An aspartate projects from a short loop between two strands of bacterial mannose-6-phosphate isomerase, and both chains of the starting antibody Fv converged on it. All structures and binding effects described here were predicted by computation, and none was measured.

Target sequence: MSEKTPLEAGYGAGIIEDVRPWGKFRRFPHGDAGSIKIITVEPGGRLSLQFHDGRAEFWVVLDAGLEITVGDRVWLAAPNEEVVIPRRVPHRLRNVGRAAARILEIWIGRSAESDIVRLSDDYGRK

Starting design: VH: QVQLVQSGAEVKKPGASVKVSCKAFGYNFTEFYIHWVRQAPGQGLEWVGWIKPIYGETNYAQKFQGRVTMTRDTSISTAYMELSRLRSDDTAVYYCARNGDEGVGITIWGQGTMVTVSS VL: DIQMTQSPSSVSASVGDRVTIACRASESIDKLLNWYQQRPGKAPQLLIYAADILESGVPSRFSGSGSGTDFTLTINSLQPEDFATYYCQQYYDDPRTFGGGTKLEIK

Computed backbone of the complex, before any changes:
């Protein structure tokens, strides 16, 4: 079967915003999503640098204070920011704020918790 | 429009140093690594290192460790690569480069800076 | 350091041919490999990332395969604009390393 994911074809293009008289909603493509998680990172906490073979991830930043690494991009994310993490791209979260901070994580593609390769932050034998 | 614009060609003698600049346009400079890649005439691509502009953290290929210094000035969105104790085999085009928005491959290249080392 | 070895160093082919270029890593890099095309006098352009994912806007005649240490770039039905030099590059570990290149020449 084709190995090109919706993320490689523009996952964000599948996001639908629907305007109604009372307001609006945003609907994220999730028909084949394997998992939806809220990740809470305590102050000073840091997840390992990691990547996945079978899945891409879509993140919505819920709280301030998170430094996000995706491949060769690193920045301090704002609340409500949307982040695309393609398959086989190293990524990491780090809480540089003073309060716990959360993201919503949506899996895109067929994957499992065991679908993970952890790297060292210094890209050496880890 | 995202663009990297480099300083002009340099001619240096062996033993000298060269400092190449790379000015970024059209994006938030601090958010993306700047890679430096060189190519000697008629030869392949060689990765020199990267800098994370957000805090100035660097990583260099072992071959250049001790001779290369990468810096940046975030106030003018500019990265620098300085190569010291130049020798004739350092003659190459030096590129600064940036990955695509989703972080895996280099899609934005500076125009290149020819550095010629000759006596 | 992870060494990347490309073969062949050059290949001559005709328009319409199918060409295969190999890249071998000195240790496993999973699928964390990019392929670049460089036309004479130009900066490289990304073709494929993550071993087998086609960059947006790249023609479907290009494809990549492989995992671990052995990787292949394939060009089906070669076109005149495909005569260039091709480089693989791993992003599994620093230092990032390129293969030595494969020059594709018109026969």

With each chain numbered sequentially, that aspartate is Asp72. It formed a salt bridge with light-chain Arg96 and a hydrogen bond with heavy-chain His35. The heavy chain also followed the adjoining target strand from Arg73 to Trp75, while the light chain covered the target's Phe51, Arg88 and Pro90.

## Variant 1: light-chain 53 and 93

Light-chain Ile53 to Arg was paired with light-chain Asp93 to Phe. Ile53, in CDR-L2, had grazed the target's Glu8, Arg87 and Arg88; Asp93 had no lasting contact. The pair was predicted to weaken binding. Arg53 lay near both target arginines, suggesting repulsion, and the pose shifted, losing hydrogen bonds to target Glu67 and Arg88.

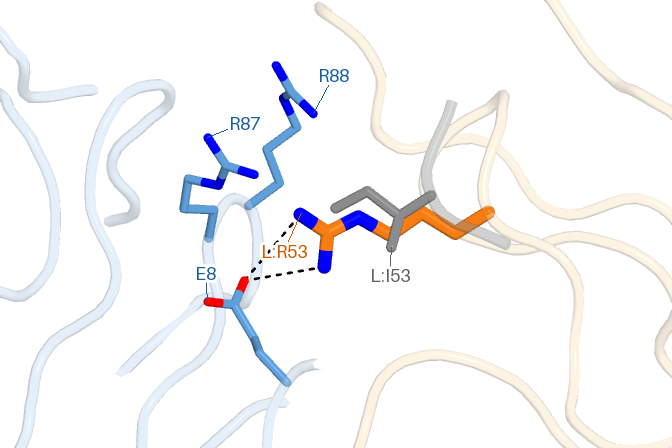
Light-chain Ile53 (gray) to Arg (orange), with target Glu8, Arg87 and Arg88 in blue. In every panel, a dashed line is a polar contact in that particular model; a bond that most other predictions lack is treated as absent in the text.

## Variant 2: heavy-chain 31

Heavy-chain Glu31 to Phe replaced a CDR-H1 residue that formed a salt bridge with target Arg73, shared a backbone hydrogen bond with Val74 and rested on Trp75. By the model, this variant was far less likely to bind. No reliable pose emerged, perhaps because a bulky ring offered Arg73 no hydrogen-bonding partner.

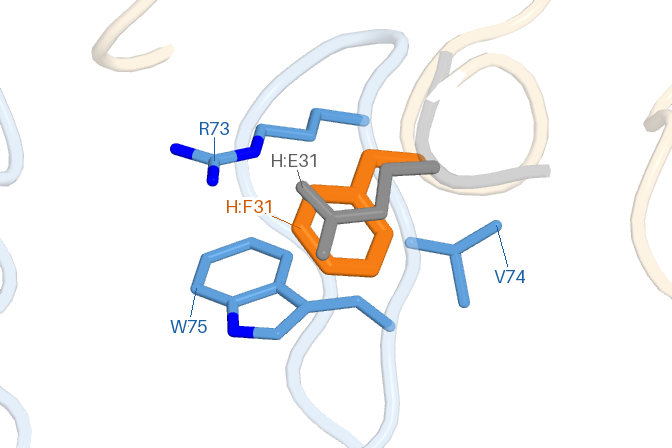
Heavy-chain Glu31 to Phe, laid onto the earlier pose beside target Arg73, Val74 and Trp75.

## Variant 3: heavy-chain 99 and 101

In CDR-H3, heavy-chain Asn99 to Arg accompanied Asp101 to Gln. Asn99 had leaned on target Asp72, and Asp101 had brushed Arg73. Predicted binding was essentially unchanged. Arg99 stayed against Asp72 and hydrogen-bonded to the target's Val70 backbone, but hydrogen bonds lost elsewhere may have offset this. Neither mutation was kept.

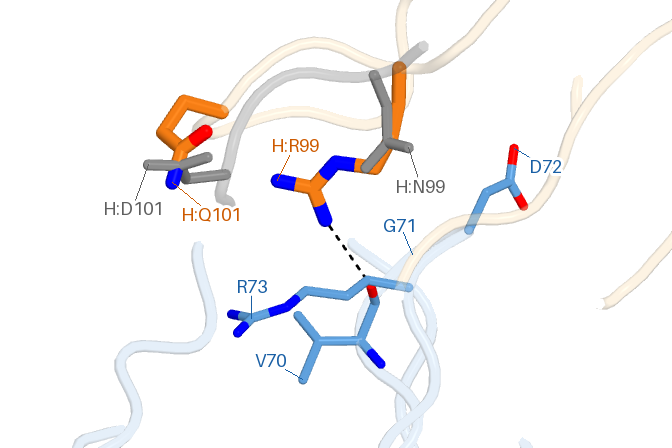
Heavy-chain Asn99 to Arg and Asp101 to Gln, with target Val70 through Arg73.

## Variant 4: leucine at heavy-chain 33

Heavy-chain Tyr33 to Leu altered a CDR-H1 residue that lay against target Asp72 and Val74, its backbone hydrogen-bonded to that of Asp72. The modelled interface deteriorated sharply, and the antibody could not be placed with confidence. Leucine probably could not replace the ring's flat packing surface.

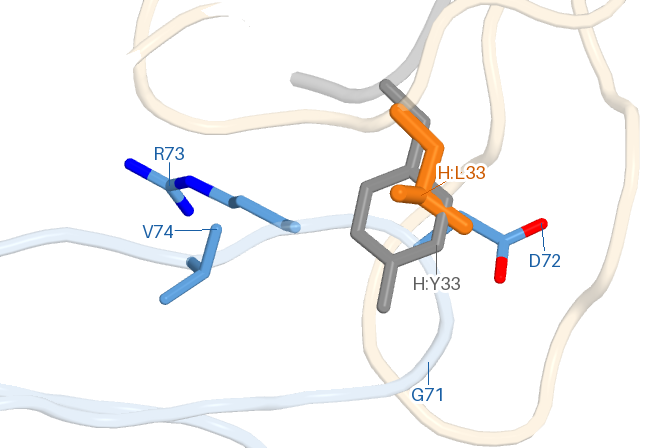
Heavy-chain Tyr33 to Leu, superimposed on the earlier pose with target Gly71 through Val74.

## Variant 5: phenylalanine at heavy-chain 33

Heavy-chain Tyr33 to Phe removed the hydroxyl from the same ring beside target Asp72 and Val74. The variant was predicted to bind more tightly and became the best design so far. Its contacts were unchanged and do not explain the gain; possibly the hydroxyl had been costly to strip of water.

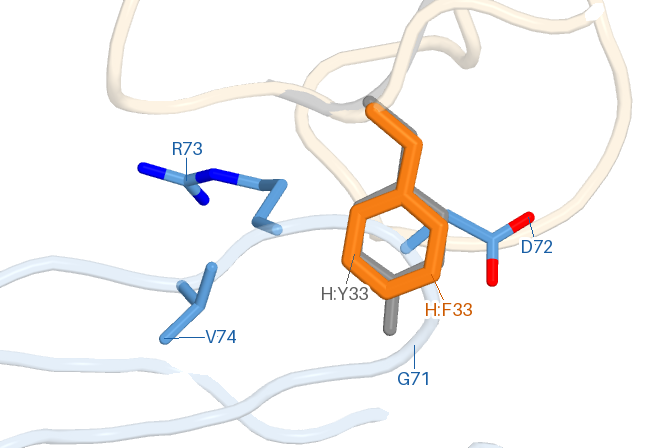
Heavy-chain Tyr33 to Phe, with target Gly71 through Val74.

## Variant 6: heavy-chain 31 and light-chain 96

Heavy-chain Glu31 to Val and light-chain Arg96 to Glu replaced the salt-bridge partners of target Arg73 and Asp72, respectively. Together they were predicted to weaken binding greatly, leaving no dependable pose. Valine's side chain cannot hydrogen-bond to Arg73, and glutamate would probably repel Asp72, but their effects could not be separated.

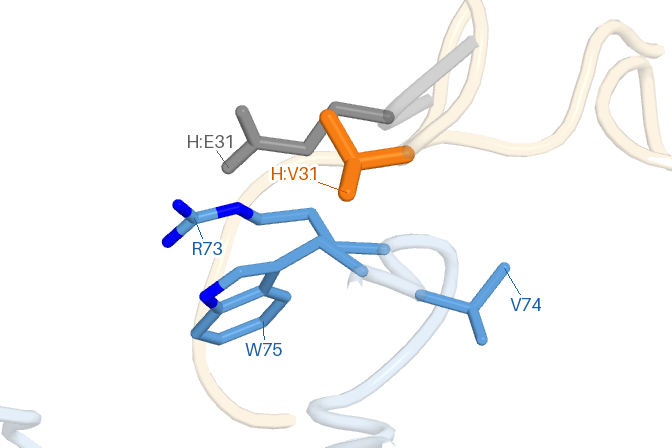
Heavy-chain Glu31 to Val, laid onto the earlier pose with target Arg73, Val74 and Trp75.

## Variant 7: isoleucine at heavy-chain 33

Heavy-chain Phe33 to Ile put a branched side chain where the ring had met target Asp72 and Val74. Much weaker binding was predicted. Ile33 kept the Asp72 contacts but lost Val74, and the antibody moved, suggesting that hydrophobicity without the ring's shape was insufficient.

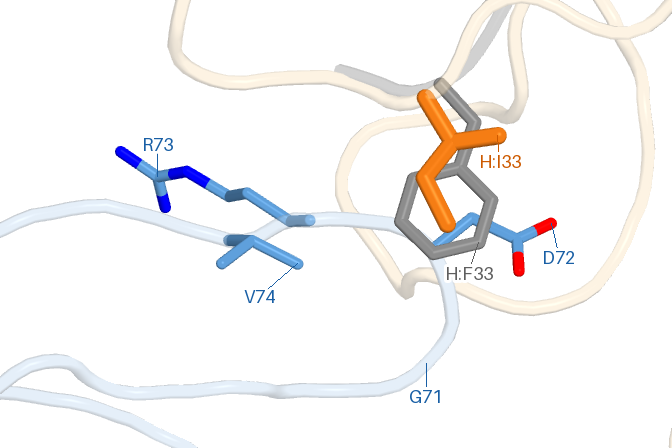
Heavy-chain Phe33 to Ile, with target Gly71 through Val74.

## Variant 8: heavy-chain 102 and light-chain 91

Heavy-chain Glu102 to Phe came with light-chain Tyr91 to Phe. Glu102, in CDR-H3, had skimmed target Val70, Pro86 and Val89; Tyr91, in CDR-L3, had rested on target Pro90 and hydrogen-bonded to the Arg88 backbone. The modelled interface improved, and both mutations were carried forward.

Phe102 settled on target Val84 and Pro86, a nonpolar patch that plausibly suited a ring better than a carboxylate. Phe91 retained only glancing contacts, and heavy-chain Gly103 lost its backbone hydrogen bond to Asp72. The new packing may have outweighed these losses, although neither mutation was made alone.

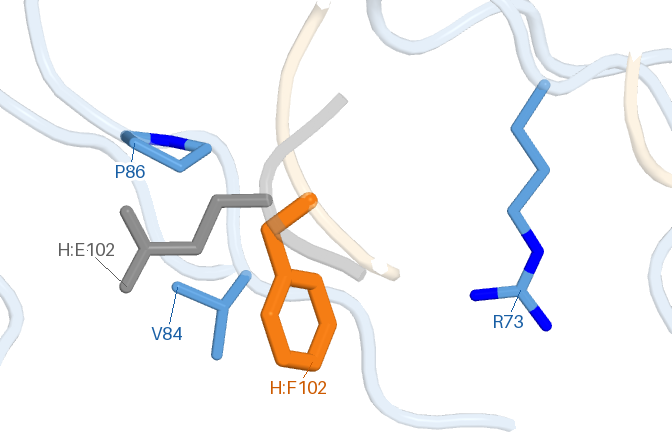
Heavy-chain Glu102 to Phe near target Arg73, Val84 and Pro86, with the old binder laid onto the new pose.

## Variant 9: heavy-chain 33 and 99

Heavy-chain Phe33 to Leu and Asn99 to Asp changed residues that both pressed against target Asp72. Binding became far less likely, by the model, and no convincing pose was found. Leucine had already fared poorly at 33, and a carboxylate beside Asp72 may have added repulsion.

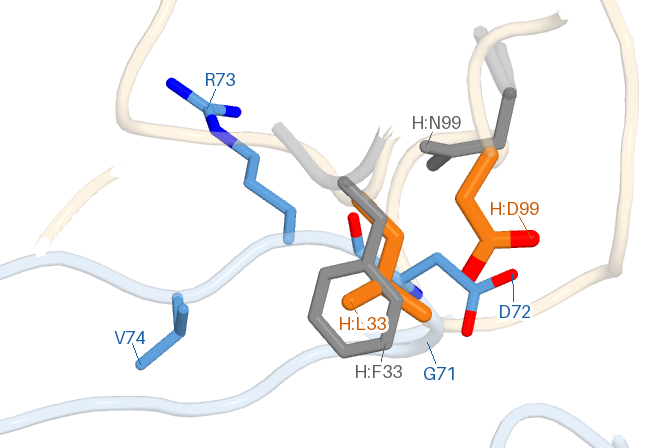
Heavy-chain Phe33 to Leu and Asn99 to Asp, overlaid on the earlier pose with target Gly71 through Val74.

## Variant 10: heavy-chain 102

Heavy-chain Phe102 to Ile exchanged the ring on target Val84 and Pro86 for an aliphatic group. This variant was predicted to bind much more weakly. Ile102 touched Pro86 but not Val84, and backbone hydrogen bonds gained by its neighbours did not compensate. The ring's reach across the patch apparently mattered.

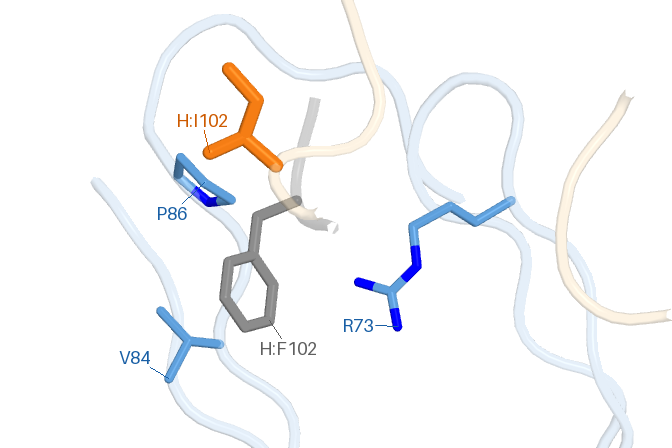
Heavy-chain Phe102 to Ile, with target Arg73, Val84 and Pro86.

## Variant 11: heavy-chain 52 and light-chain 95

Heavy-chain Lys52 to Leu was combined with light-chain Pro95 to Thr. Lys52, in CDR-H2, had sat near the like charge of target Arg92, whereas Pro95 made no persistent contact. The combination was predicted to strengthen binding and became the best design so far.

Leu52 nestled against target Val74, while Thr95 stayed off the target. Heavy-chain Tyr55 and light-chain Phe91 gained packing against target Glu67 and Pro90, respectively. Trading repulsion for nonpolar contact is the likeliest explanation, though Thr95 may have helped indirectly.

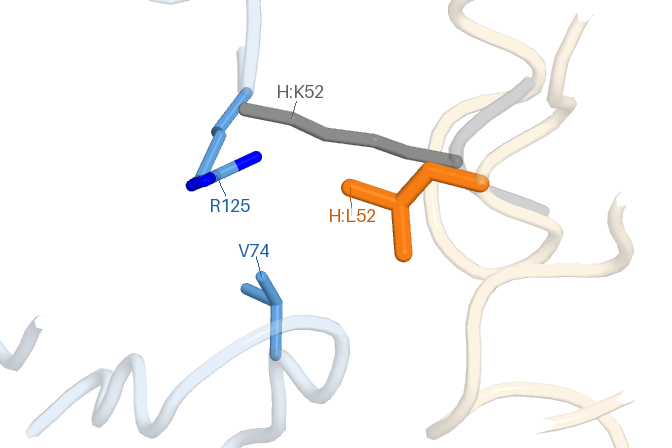
Heavy-chain Lys52 to Leu, with target Val74 and Arg125.

## Variant 12: heavy-chain 55

Heavy-chain Tyr55 to Ile replaced a CDR-H2 residue that lay against target Glu67 and hydrogen-bonded to it. The modelled interface deteriorated. Ile55 merely grazed target Gly124, presumably lacking both the length and the hydroxyl to engage Glu67.

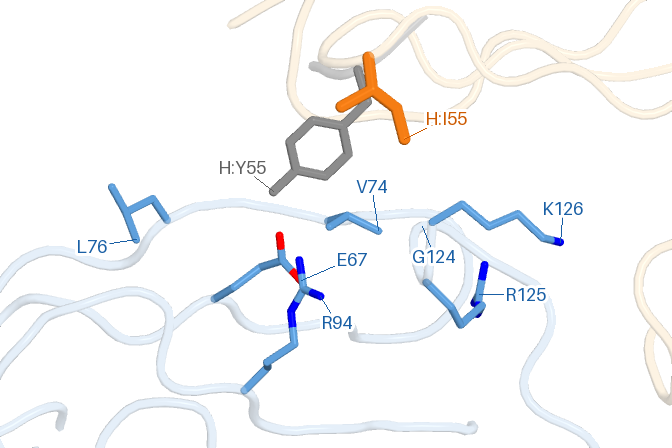
Heavy-chain Tyr55 to Ile, with target residues including Glu67, Arg94 and Gly124.

## Variant 13: heavy-chain 33 and 54

Heavy-chain Phe33 to Leu was joined by Ile54 to Arg. Phe33 had sat against target Asp72, and Ile54 had lightly touched Val74, Trp75 and Leu76. Predicted binding weakened greatly. Leu33 preserved the Asp72 contacts and Arg54 formed a salt bridge with target Glu67, so the contacts leave the decline unexplained. Earlier variants point to the missing ring.

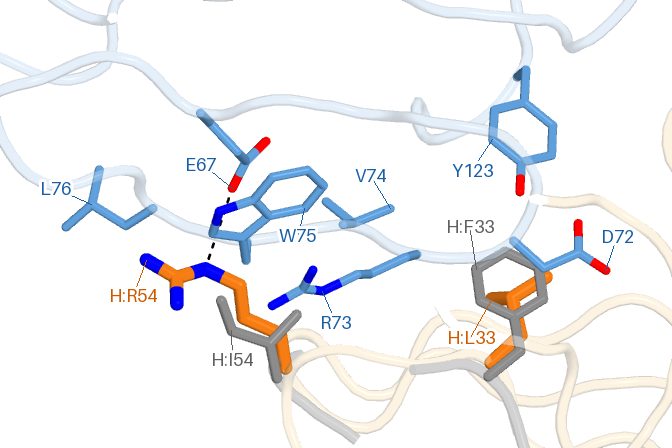
Heavy-chain Phe33 to Leu and Ile54 to Arg, with target residues including Glu67 and Asp72 through Leu76.

## Variant 14: heavy-chain 32 and 103

Heavy-chain Phe32 to Met came with Gly103 to Asp. Phe32 had leaned on target Arg73, while Gly103 had skirted Val70, Gly71, Asp72 and Val89. The model made this variant much less likely to bind. Met32 still met Arg73, but Asp103 brushed Gly71 and Asp72, and heavy-chain Val104 lost its packing on Asp72. An added acid there may have been costly, despite new polar contacts elsewhere; Met32 could share the blame.

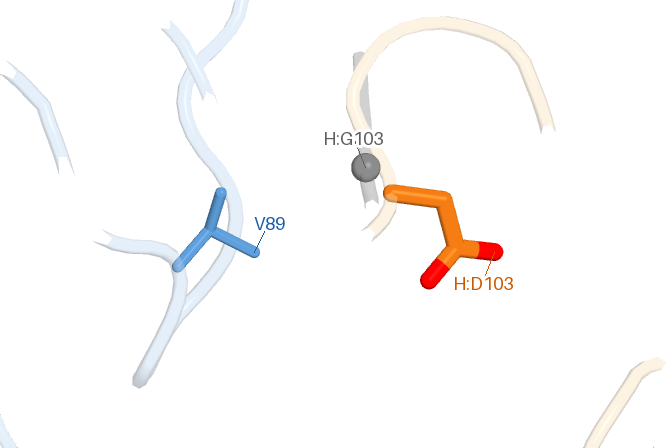
Heavy-chain Gly103 to Asp, with target Val89.

## Variant 15: light-chain 31

Light-chain Lys31 to Ala shortened a CDR-L1 side chain that lay against target Arg88 despite their like charges. The modelled interface held roughly level, and the lysine was retained. Ala31 still touched Arg88, but light-chain Asp94 lost contact with target Tyr123, perhaps cancelling any relief from repulsion.

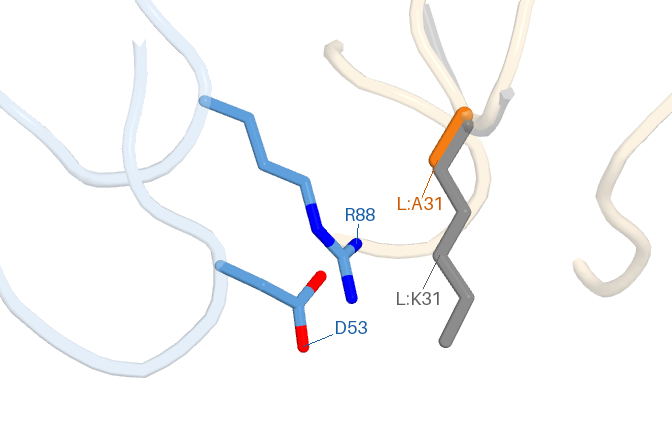
Light-chain Lys31 to Ala, with target Asp53 and Arg88.

## Variant 16: heavy-chain 31 and 101

Heavy-chain Glu31 to Gln and Asp101 to Ser neutralized two acids near target Arg73, the first its salt-bridge partner and the second a marginal contact. Binding was predicted to stay about the same, and neither mutation was adopted. Gln31 hydrogen-bonded to Arg73 and kept the Val74 and Trp75 contacts, while Ser101 had no stable contact. A neutral polar partner therefore seemed sufficient.

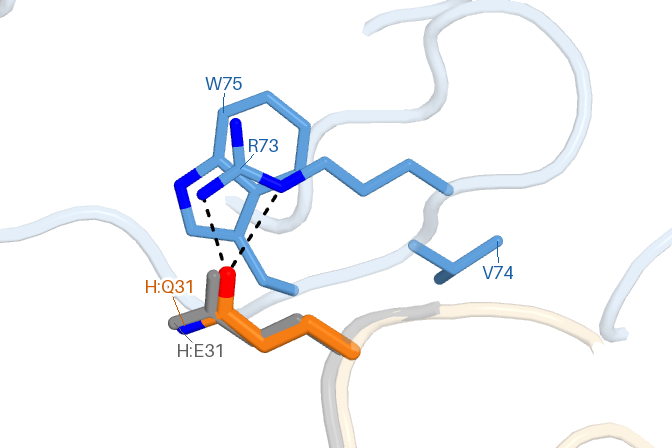
Heavy-chain Glu31 to Gln, with target Arg73, Val74 and Trp75.

## The resulting design

Variant 11 was the best overall, predicted to bind far more tightly than the start. It carried heavy-chain Tyr33 to Phe, Lys52 to Leu and Glu102 to Phe, with light-chain Tyr91 to Phe and Pro95 to Thr.

Final design: VH: QVQLVQSGAEVKKPGASVKVSCKAFGYNFTEFFIHWVRQAPGQGLEWVGWILPIYGETNYAQKFQGRVTMTRDTSISTAYMELSRLRSDDTAVYYCARNGDFGVGITIWGQGTMVTVSS VL: DIQMTQSPSSVSASVGDRVTIACRASESIDKLLNWYQQRPGKAPQLLIYAADILESGVPSRFSGSGSGTDFTLTINSLQPEDFATYYCQQFYDDTRTFGGGTKLEIK

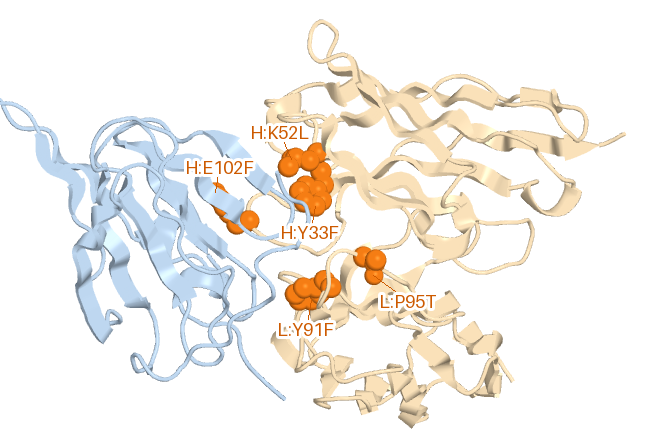
The whole final complex, with the target pale blue, the binder pale orange and side chains that differ from the start as orange spheres.

## What the target wants

The predictions favored phenylalanine at heavy-chain 33, against target Asp72, and at heavy-chain 102, across Val84 and Pro86. They also favored heavy-chain Tyr55 for target Glu67, and glutamate or glutamine at heavy-chain 31 for Arg73. Leucine at heavy-chain 52 appeared to suit Val74, though it was tested only in a pair. The best model retained heavy-chain His35 and light-chain Arg96 as partners of Asp72, and light-chain Asp52 as the partner of Arg88.

The predictions disfavored aliphatic replacements for the rings at heavy-chain 33, 55 and 102, and nonpolar residues at heavy-chain 31. Less certainly, because the evidence came from paired mutations, they argued against adding positive charge beside the target's Arg87 and Arg88, or negative charge around its Asp72.